Designing a minibinder against a DUF4253 protein

The target is a DUF4253 domain-containing protein from Gammaproteobacteria.

Target sequence, possibly a single domain: MGLDISFVACPRDDITEAGAFRKVNALLQWVNNNVMAVANCAYIPISKEDLEKLQGTLNQLTTDNCQELFPTQEGFFYGSTEYDEHYWEDVADVKAWVDETLAHFEFEENILFFSAWW

Starting binder, 91 residues: ETLAEFIRRKAAGFVPEEDLEPFMAIVMEFLERIAGATSPQAFAAAFREAIDRGLELLFKDVEDPEERRRIRRQFLRFLLEVMQFARRQQQ

The site spans strand residues such as Cys10, Ile111 and Phe113, loops carrying Pro11, Met36, Pro45 and Glu109, and the helical Val35 and Asp50. All structures and binding changes here are computed predictions, unconfirmed by measurement. Each candidate mutates the best design so far and is compared with it; mutations carry forward only where stated.

1. Consider p.Ala44Gly with p.Arg73Pro, where the binder's alanine touches target Ile15 and its arginine forms salt bridges with target Glu108 and Glu109. Does the pair raise, lower or preserve predicted binding? It lowers it. Glycine makes no lasting contact, and proline only rests against Glu108. Lost charge pairing or destabilized helices could be responsible.

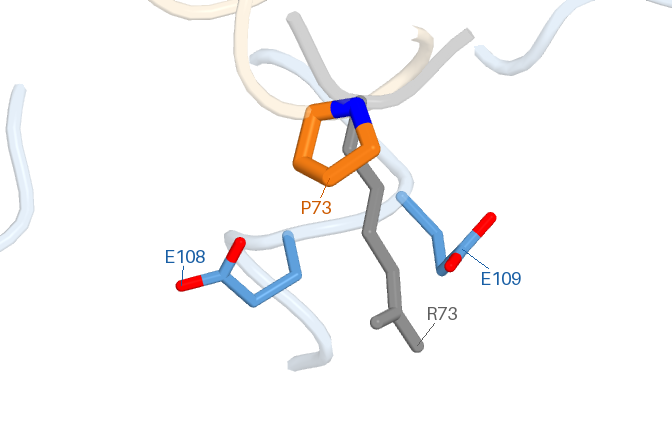
Binder mutation p.Arg73Pro, with the old side chain gray, the new one orange, and target Glu108 and Glu109 blue. The close-ups each come from a single predicted structure, whose polar contacts are dashed; a bond that most other predictions lack is treated as absent in the text.

2. Could you tell me whether p.Ala44Ile with p.Arg87Met, replacing residues that touch target Ile15 and Met36 respectively, improves affinity? Yes, predicted affinity improves, and both mutations are kept. The isoleucine adds target Cys10, while the methionine adds target Ile44 and Pro45. Broader hydrophobic packing probably helps, though neither mutation can be credited alone.

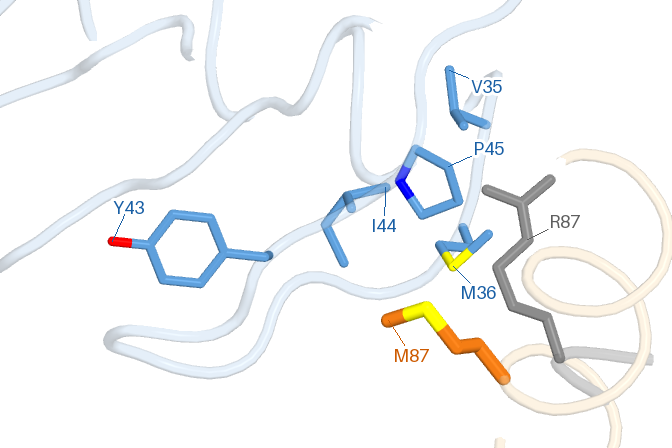
Mutation p.Arg87Met beside target Met36, Ile44 and Pro45.

3. Where does p.Leu80Met stand, given that the leucine lies against target Pro45, Ser47 and Ile111? About level with the best design so far in predicted binding, so leucine stays. Methionine retains Pro45 and Ile111, suggesting that either hydrophobic side chain serves here.

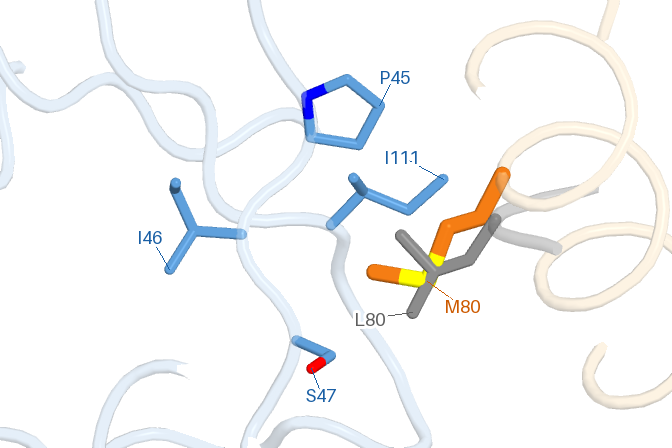
Mutation p.Leu80Met beside target Pro45, Ser47 and Ile111.

4. Will p.Leu76Tyr, replacing a leucine that touches target Glu109, let the binder engage more strongly? No, less strongly, by prediction. Tyrosine still meets Glu109, but binder Arg72 loses its hydrogen bond to that residue and binder Arg73 its salt bridge. The ring may nudge these neighbors out of position.

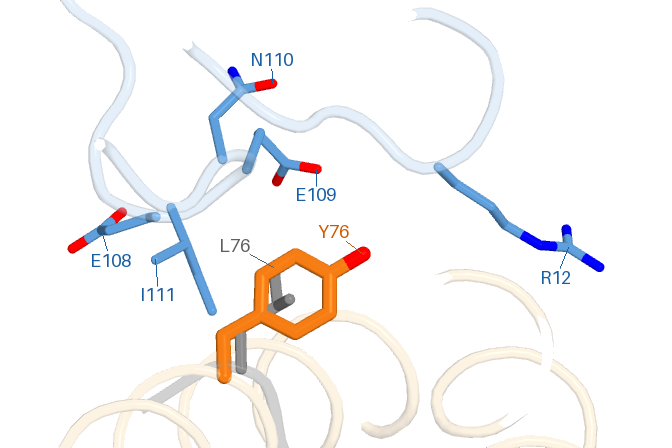
Mutation p.Leu76Tyr near target Glu109, Asn110 and Ile111.

5. Consider p.Arg72His, where the arginine holds target Glu109 through a salt bridge and a backbone hydrogen bond. What happens to predicted binding? It falls. Histidine only grazes Glu109, probably being too short and too seldom charged to stand in for arginine.

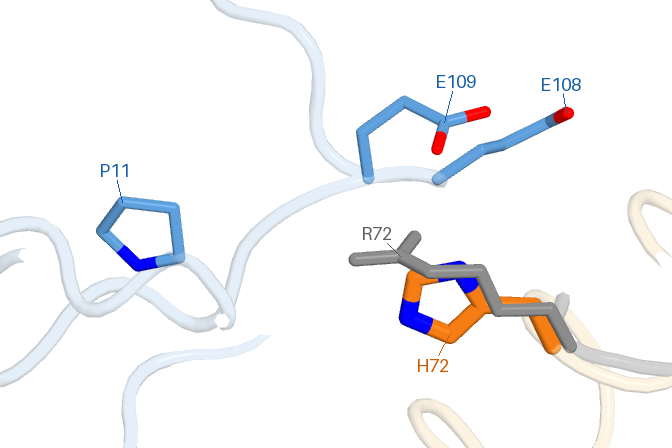
Mutation p.Arg72His near target Pro11, Glu108 and Glu109.

6. Does p.Leu76Phe, at the leucine resting on target Glu109, improve affinity? No, computed affinity drops. Phenylalanine additionally reaches target Pro11 and Asn110, but binder Arg48 and Arg72 lose hydrogen bonds to the target backbone. Bulk seems to be the trouble, with or without tyrosine's hydroxyl.

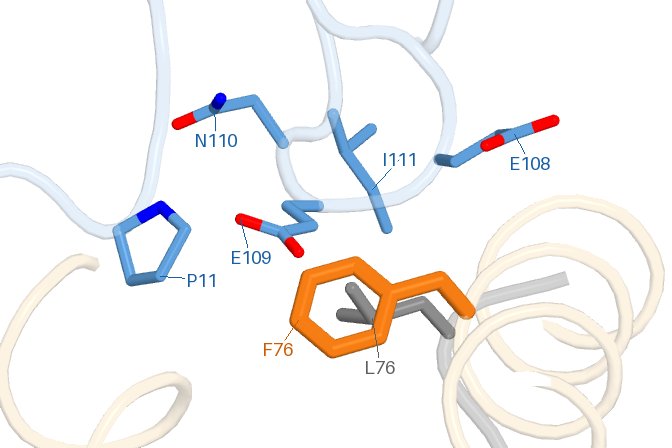
Mutation p.Leu76Phe near target Pro11, Glu109 and Asn110.

7. Binder Arg48 hydrogen-bonds to the backbone of target Pro11, Arg12 and Asp13, while binder Arg73 pairs with target Glu108 and Glu109. Where does a candidate with p.Arg48Leu and p.Arg73Met stand? Far behind in predicted binding, with no reliable placement on the target. Nonpolar side chains cannot supply those bonds, which likely matters, although each mutation's share is unknown.

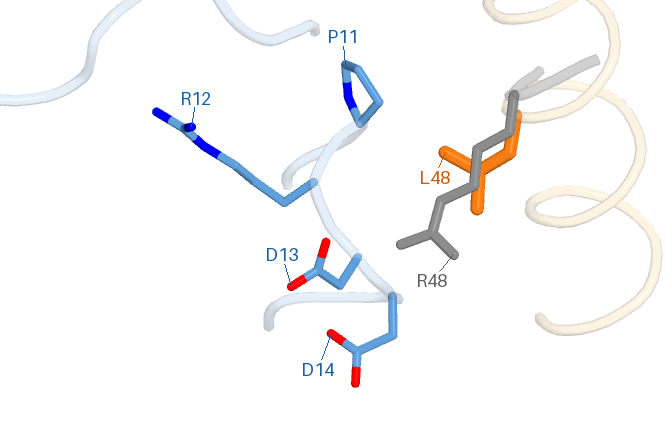
Mutation p.Arg48Leu with target Pro11, Arg12 and Asp13.

8. Will p.Gln84Lys, at a glutamine lying against target Met36 and Pro45, make the binder engage more strongly? Yes, modelled binding strengthens, and the lysine is kept. It preserves those contacts and adds a salt bridge to target Asp50, the likely source of the gain.

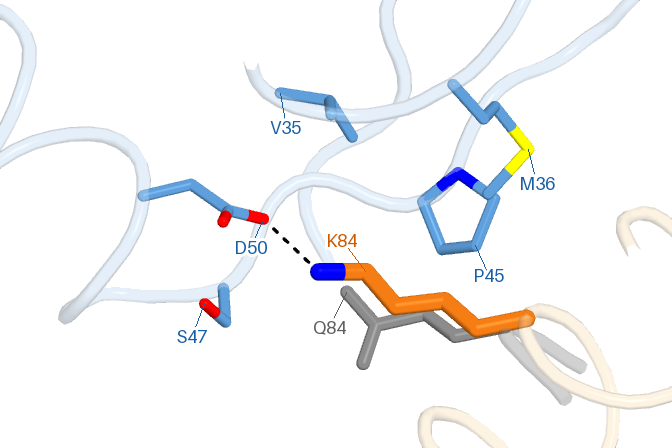
Mutation p.Gln84Lys beside target Met36, Pro45 and Asp50.

9. Consider p.Lys84Glu, at the lysine that touches target Met36 and Pro45 and pairs with Asp50. Does it raise, lower or preserve predicted binding? It lowers it sharply. Glutamate retains only Pro45, and its negative charge presumably sits poorly near the target's aspartate.

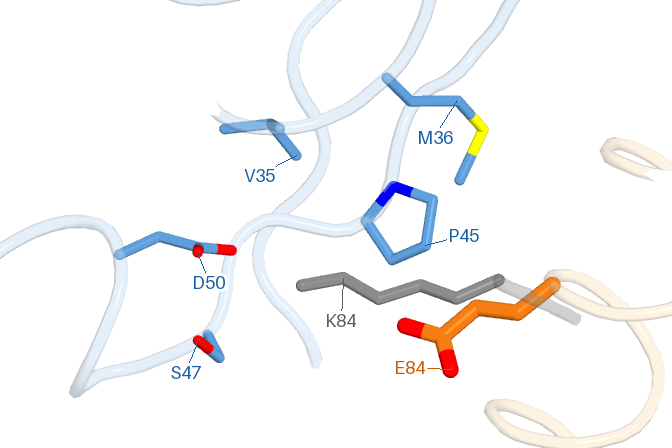
Mutation p.Lys84Glu beside target Met36, Pro45 and Asp50.

10. Can you tell me whether p.Phe30Tyr, p.Ala37Val and p.Gln41Leu, all at positions lacking persistent target contact, together improve affinity? Yes, predicted affinity improves, and all three carry forward. The valine brushes target Cys41 and Tyr43, binder Thr38 settles against that cysteine, and the other new residues make no stable contact. These small shifts do not clearly explain the gain.

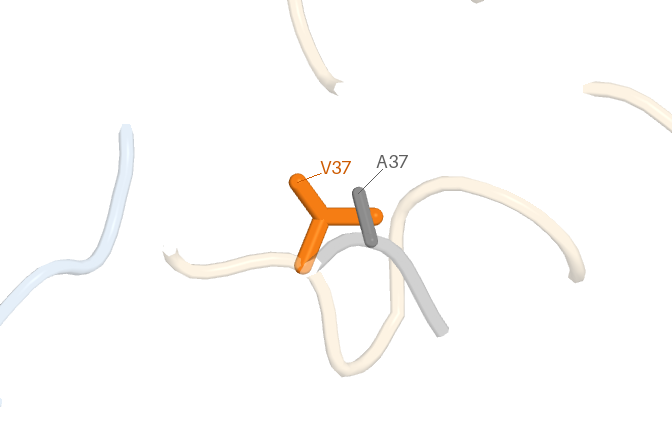
Mutation p.Ala37Val, with no target residue near enough to draw.

11. Binder Ile44 touches target Val8 and Cys10; binder Phe47 covers target Cys10, Pro11, Ile111 and Phe113; binder Leu76 meets target Glu109 and Ile111. Where do p.Ile44Leu, p.Phe47Tyr and p.Leu76Asp together leave predicted binding? Far behind the best design so far, and no dependable complex emerges. Placing a hydroxyl and a carboxylate against largely nonpolar surface may be costly, but the three effects cannot be separated.

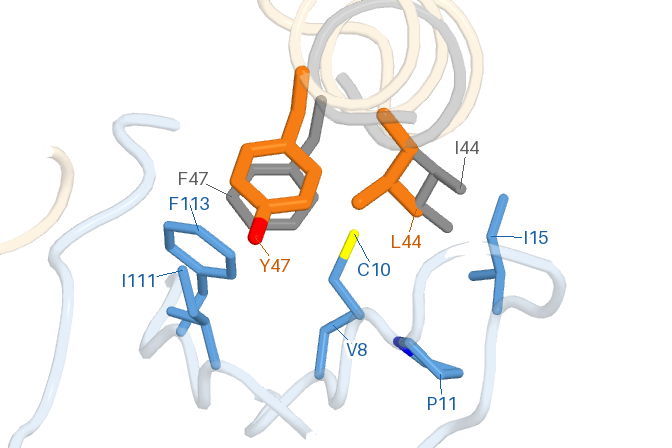
Mutations p.Phe47Tyr and p.Ile44Leu with target Val8, Cys10, Ile111 and Phe113.

12. Will p.Leu76Tyr strengthen engagement in the present design, where the leucine touches target Glu109 and Ile111? No, it is expected to bind much less strongly. Tyrosine adds target Asn110, yet binder Phe47 and Arg48 lose interactions with target Pro11, and binder Arg72 loses its backbone hydrogen bond. Again the ring appears to disturb its neighbors.

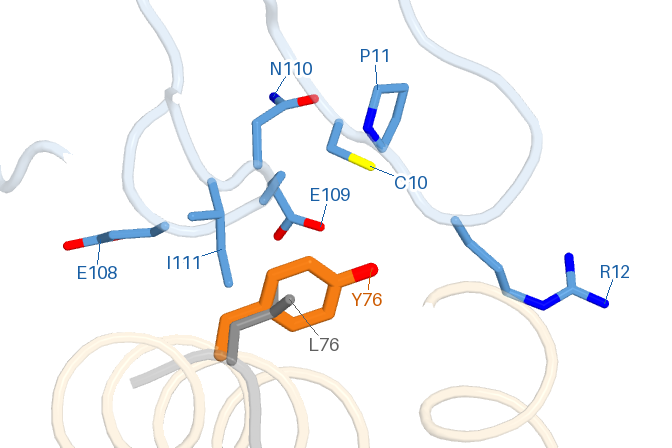
Mutation p.Leu76Tyr near target Pro11, Glu109, Asn110 and Ile111.

13. Consider p.Ser39Ile with p.Arg72Asn, where the serine skims target Tyr43 and the arginine bonds to target Glu109. How does predicted binding respond? It falls steeply. Isoleucine finds no lasting partner, asparagine scarcely reaches Glu109, and binder Arg73 also loses its salt bridge there. The histidine result suggests that removing Arg72 contributes.

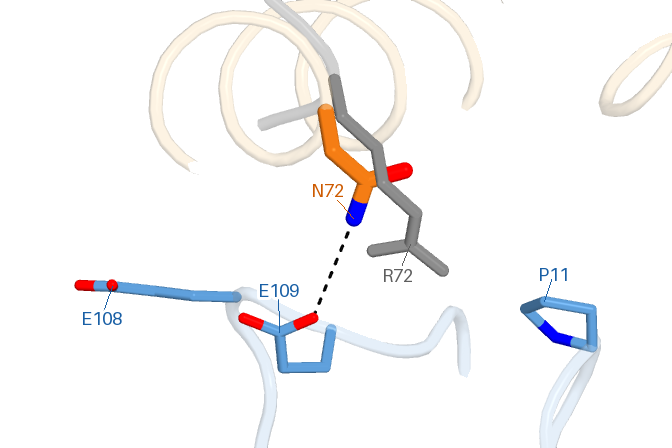
Mutation p.Arg72Asn near target Pro11, Glu108 and Glu109.

14. Does p.Lys84Glu improve affinity in this design, whose lysine still contacts target Met36, Pro45 and Asp50? No, computed affinity drops greatly. Glutamate touches Met36 and sits close to Asp50, apparently turning an attraction into a repulsion.

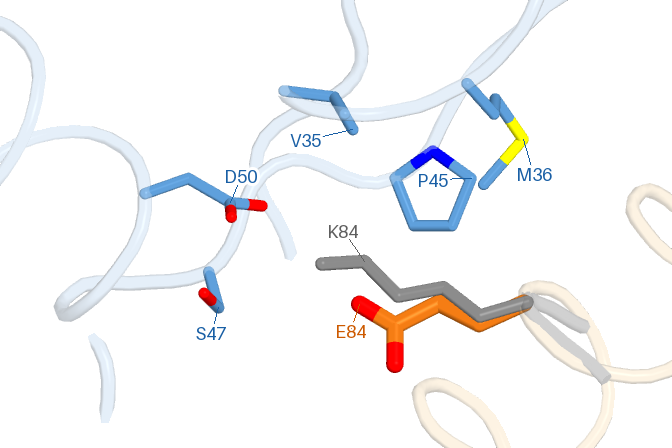
Mutation p.Lys84Glu with target Met36, Ser47 and Asp50.

15. Binder Thr38 leans on target Cys41, and binder Phe43 on target Cys10, Tyr43 and Phe113. Where does p.Thr38Leu with p.Phe43Val stand? Behind, in modelled binding. Leucine only grazes target Asn40 and Cys41, and valine holds none of the ring's contacts. Lost aromatic packing is a plausible cause, though neither mutation is tested alone.

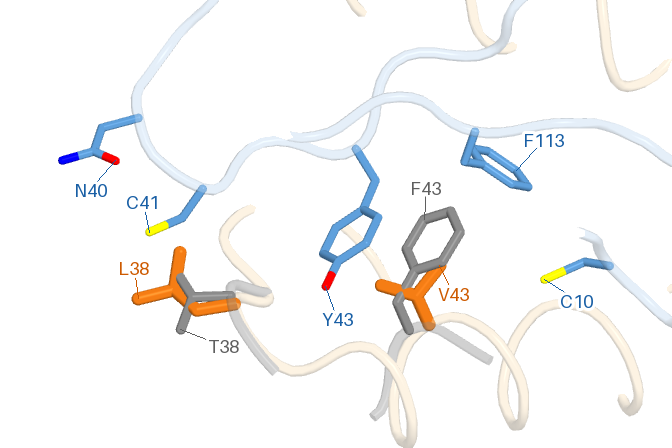
Mutations p.Thr38Leu and p.Phe43Val near target Cys10, Cys41, Tyr43 and Phe113.

16. Binder Leu80 touches target Ser47 and Ile111, while binder Lys84 and Met87 share target Met36 and Pro45, the lysine also pairing with Asp50. Will p.Leu80Glu, p.Lys84Arg and p.Met87Arg tighten engagement? No, predicted binding weakens. Binder Arg84 keeps the salt bridge, but the glutamate shifts to Pro45, and binder Arg87 trades Pro45 for target Ala42 and the Tyr43 backbone. Putting charges at formerly hydrophobic positions may outweigh the new hydrogen bonds.

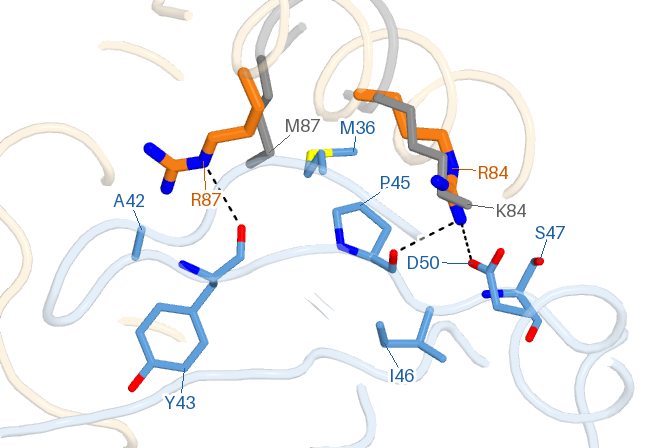
Mutations p.Lys84Arg and p.Met87Arg near target Met36, Tyr43, Pro45 and Asp50.

17. Consider p.Val37Ala, p.Leu41Glu and p.Lys84Arg, where the valine brushes target Cys41 and Tyr43, the leucine has no regular partner, and the lysine meets target Met36, Pro45 and Asp50. Do they raise, lower or preserve predicted binding? They lower it. Arginine keeps lysine's contacts and adds a hydrogen bond to the Pro45 backbone, while the alanine and glutamate hold nothing. Binder Thr38 loses target Cys41 and binder Met87 loses target Pro45, which may matter, but the responsible mutation is unclear.

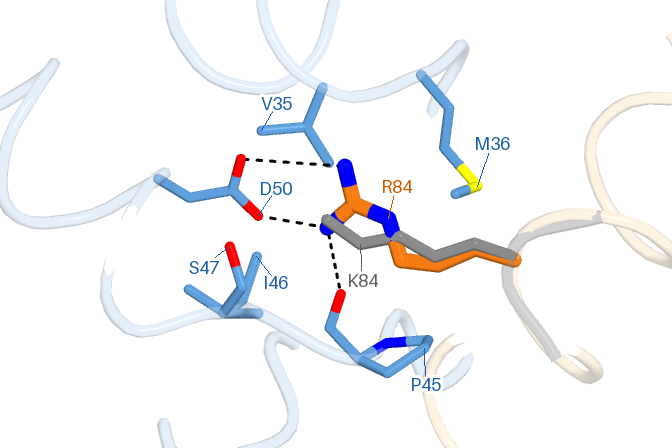
Mutation p.Lys84Arg beside target Met36, Pro45 and Asp50.

18. Binder Phe47 covers target Cys10, Pro11, Ile111 and Phe113, and binder Met87 touches target Met36 and Pro45. Does p.Phe47Leu with p.Met87Trp improve affinity? No, predicted affinity drops. Leucine gives up Pro11 and Ile111, while tryptophan exchanges Pro45 for a hydrogen bond to the target's Tyr43 backbone. Poorer packing at either position could account for it.

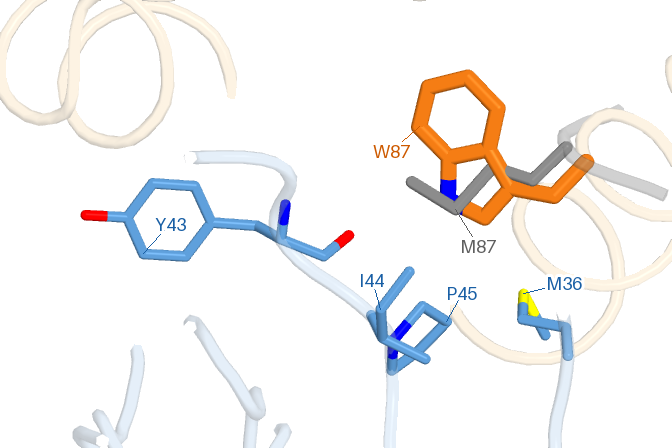
Mutation p.Met87Trp beside target Met36, Tyr43 and Pro45.

19. Would you tell me where p.Leu76Lys stands, replacing the leucine against target Glu109 and Ile111? Far behind in predicted binding, without a trustworthy bound arrangement. Despite the nearby glutamate, this position seems to need compact, nonpolar packing.

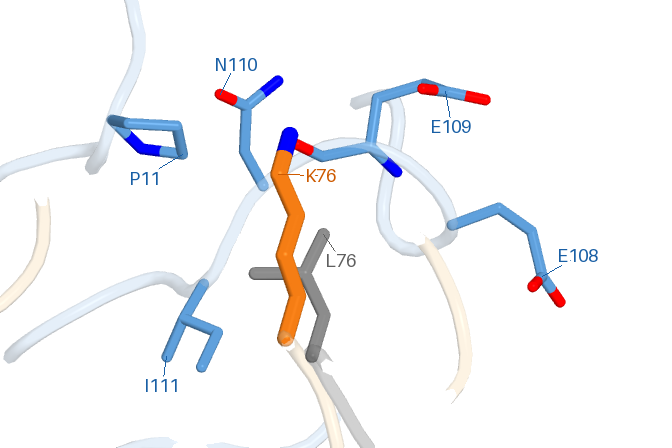
Mutation p.Leu76Lys overlaid on the earlier design's pose, with target Glu109 and Ile111.

The best design overall is candidate 10, which carries p.Phe30Tyr, p.Ala37Val, p.Gln41Leu, p.Ala44Ile, p.Gln84Lys and p.Arg87Met. It is predicted to bind far better than the starting binder, and its interface is modelled with confidence.

Final sequence: ETLAEFIRRKAAGFVPEEDLEPFMAIVMEYLERIAGVTSPLAFIAAFREAIDRGLELLFKDVEDPEERRRIRRQFLRFLLEVMKFAMRQQQ

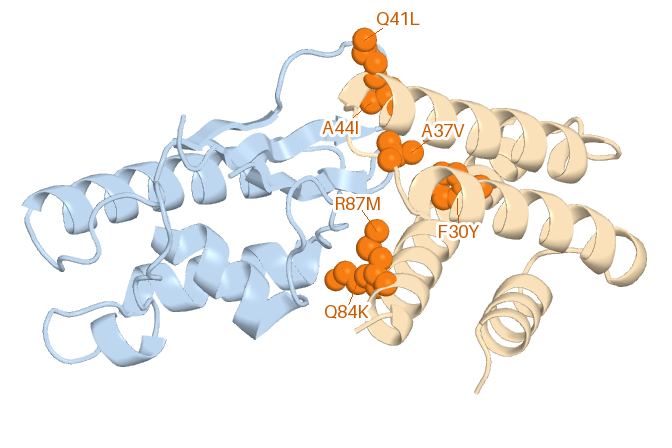
The whole final complex, with the target pale blue, the binder pale orange and side chains that differ from the start as orange spheres.

What does this target want from a binder? The predictions favor a hydrophobic center. On the binder's third helix, aromatic Phe43 and Phe47 and branched Ile44 cover the patch around target Cys10 and Phe113. On its fourth, Leu76, leucine or methionine at 80, Met83 and Met87 extend the packing across target Ile111, Phe113, Pro45 and Met36.

Around that center, they favor long, positive side chains: binder Arg48 at the target's Pro11 to Asp13 loop, binder Arg72 and Arg73 at target Glu109, and binder Lys84 at target Asp50. Single mutations support the choices at binder positions 72, 76, 80 and 84; the rest depend on combined mutations or modelled contacts.

The predictions argue against a ring or a charge at binder position 76, a shorter side chain at 72 and an acid at 84. More tentatively, they discourage shrinking the binder's Phe43 or Phe47, or putting glycine and proline into its contact helices. Added contacts seem to be of little use when they displace the hydrogen bonds and salt bridges nearby.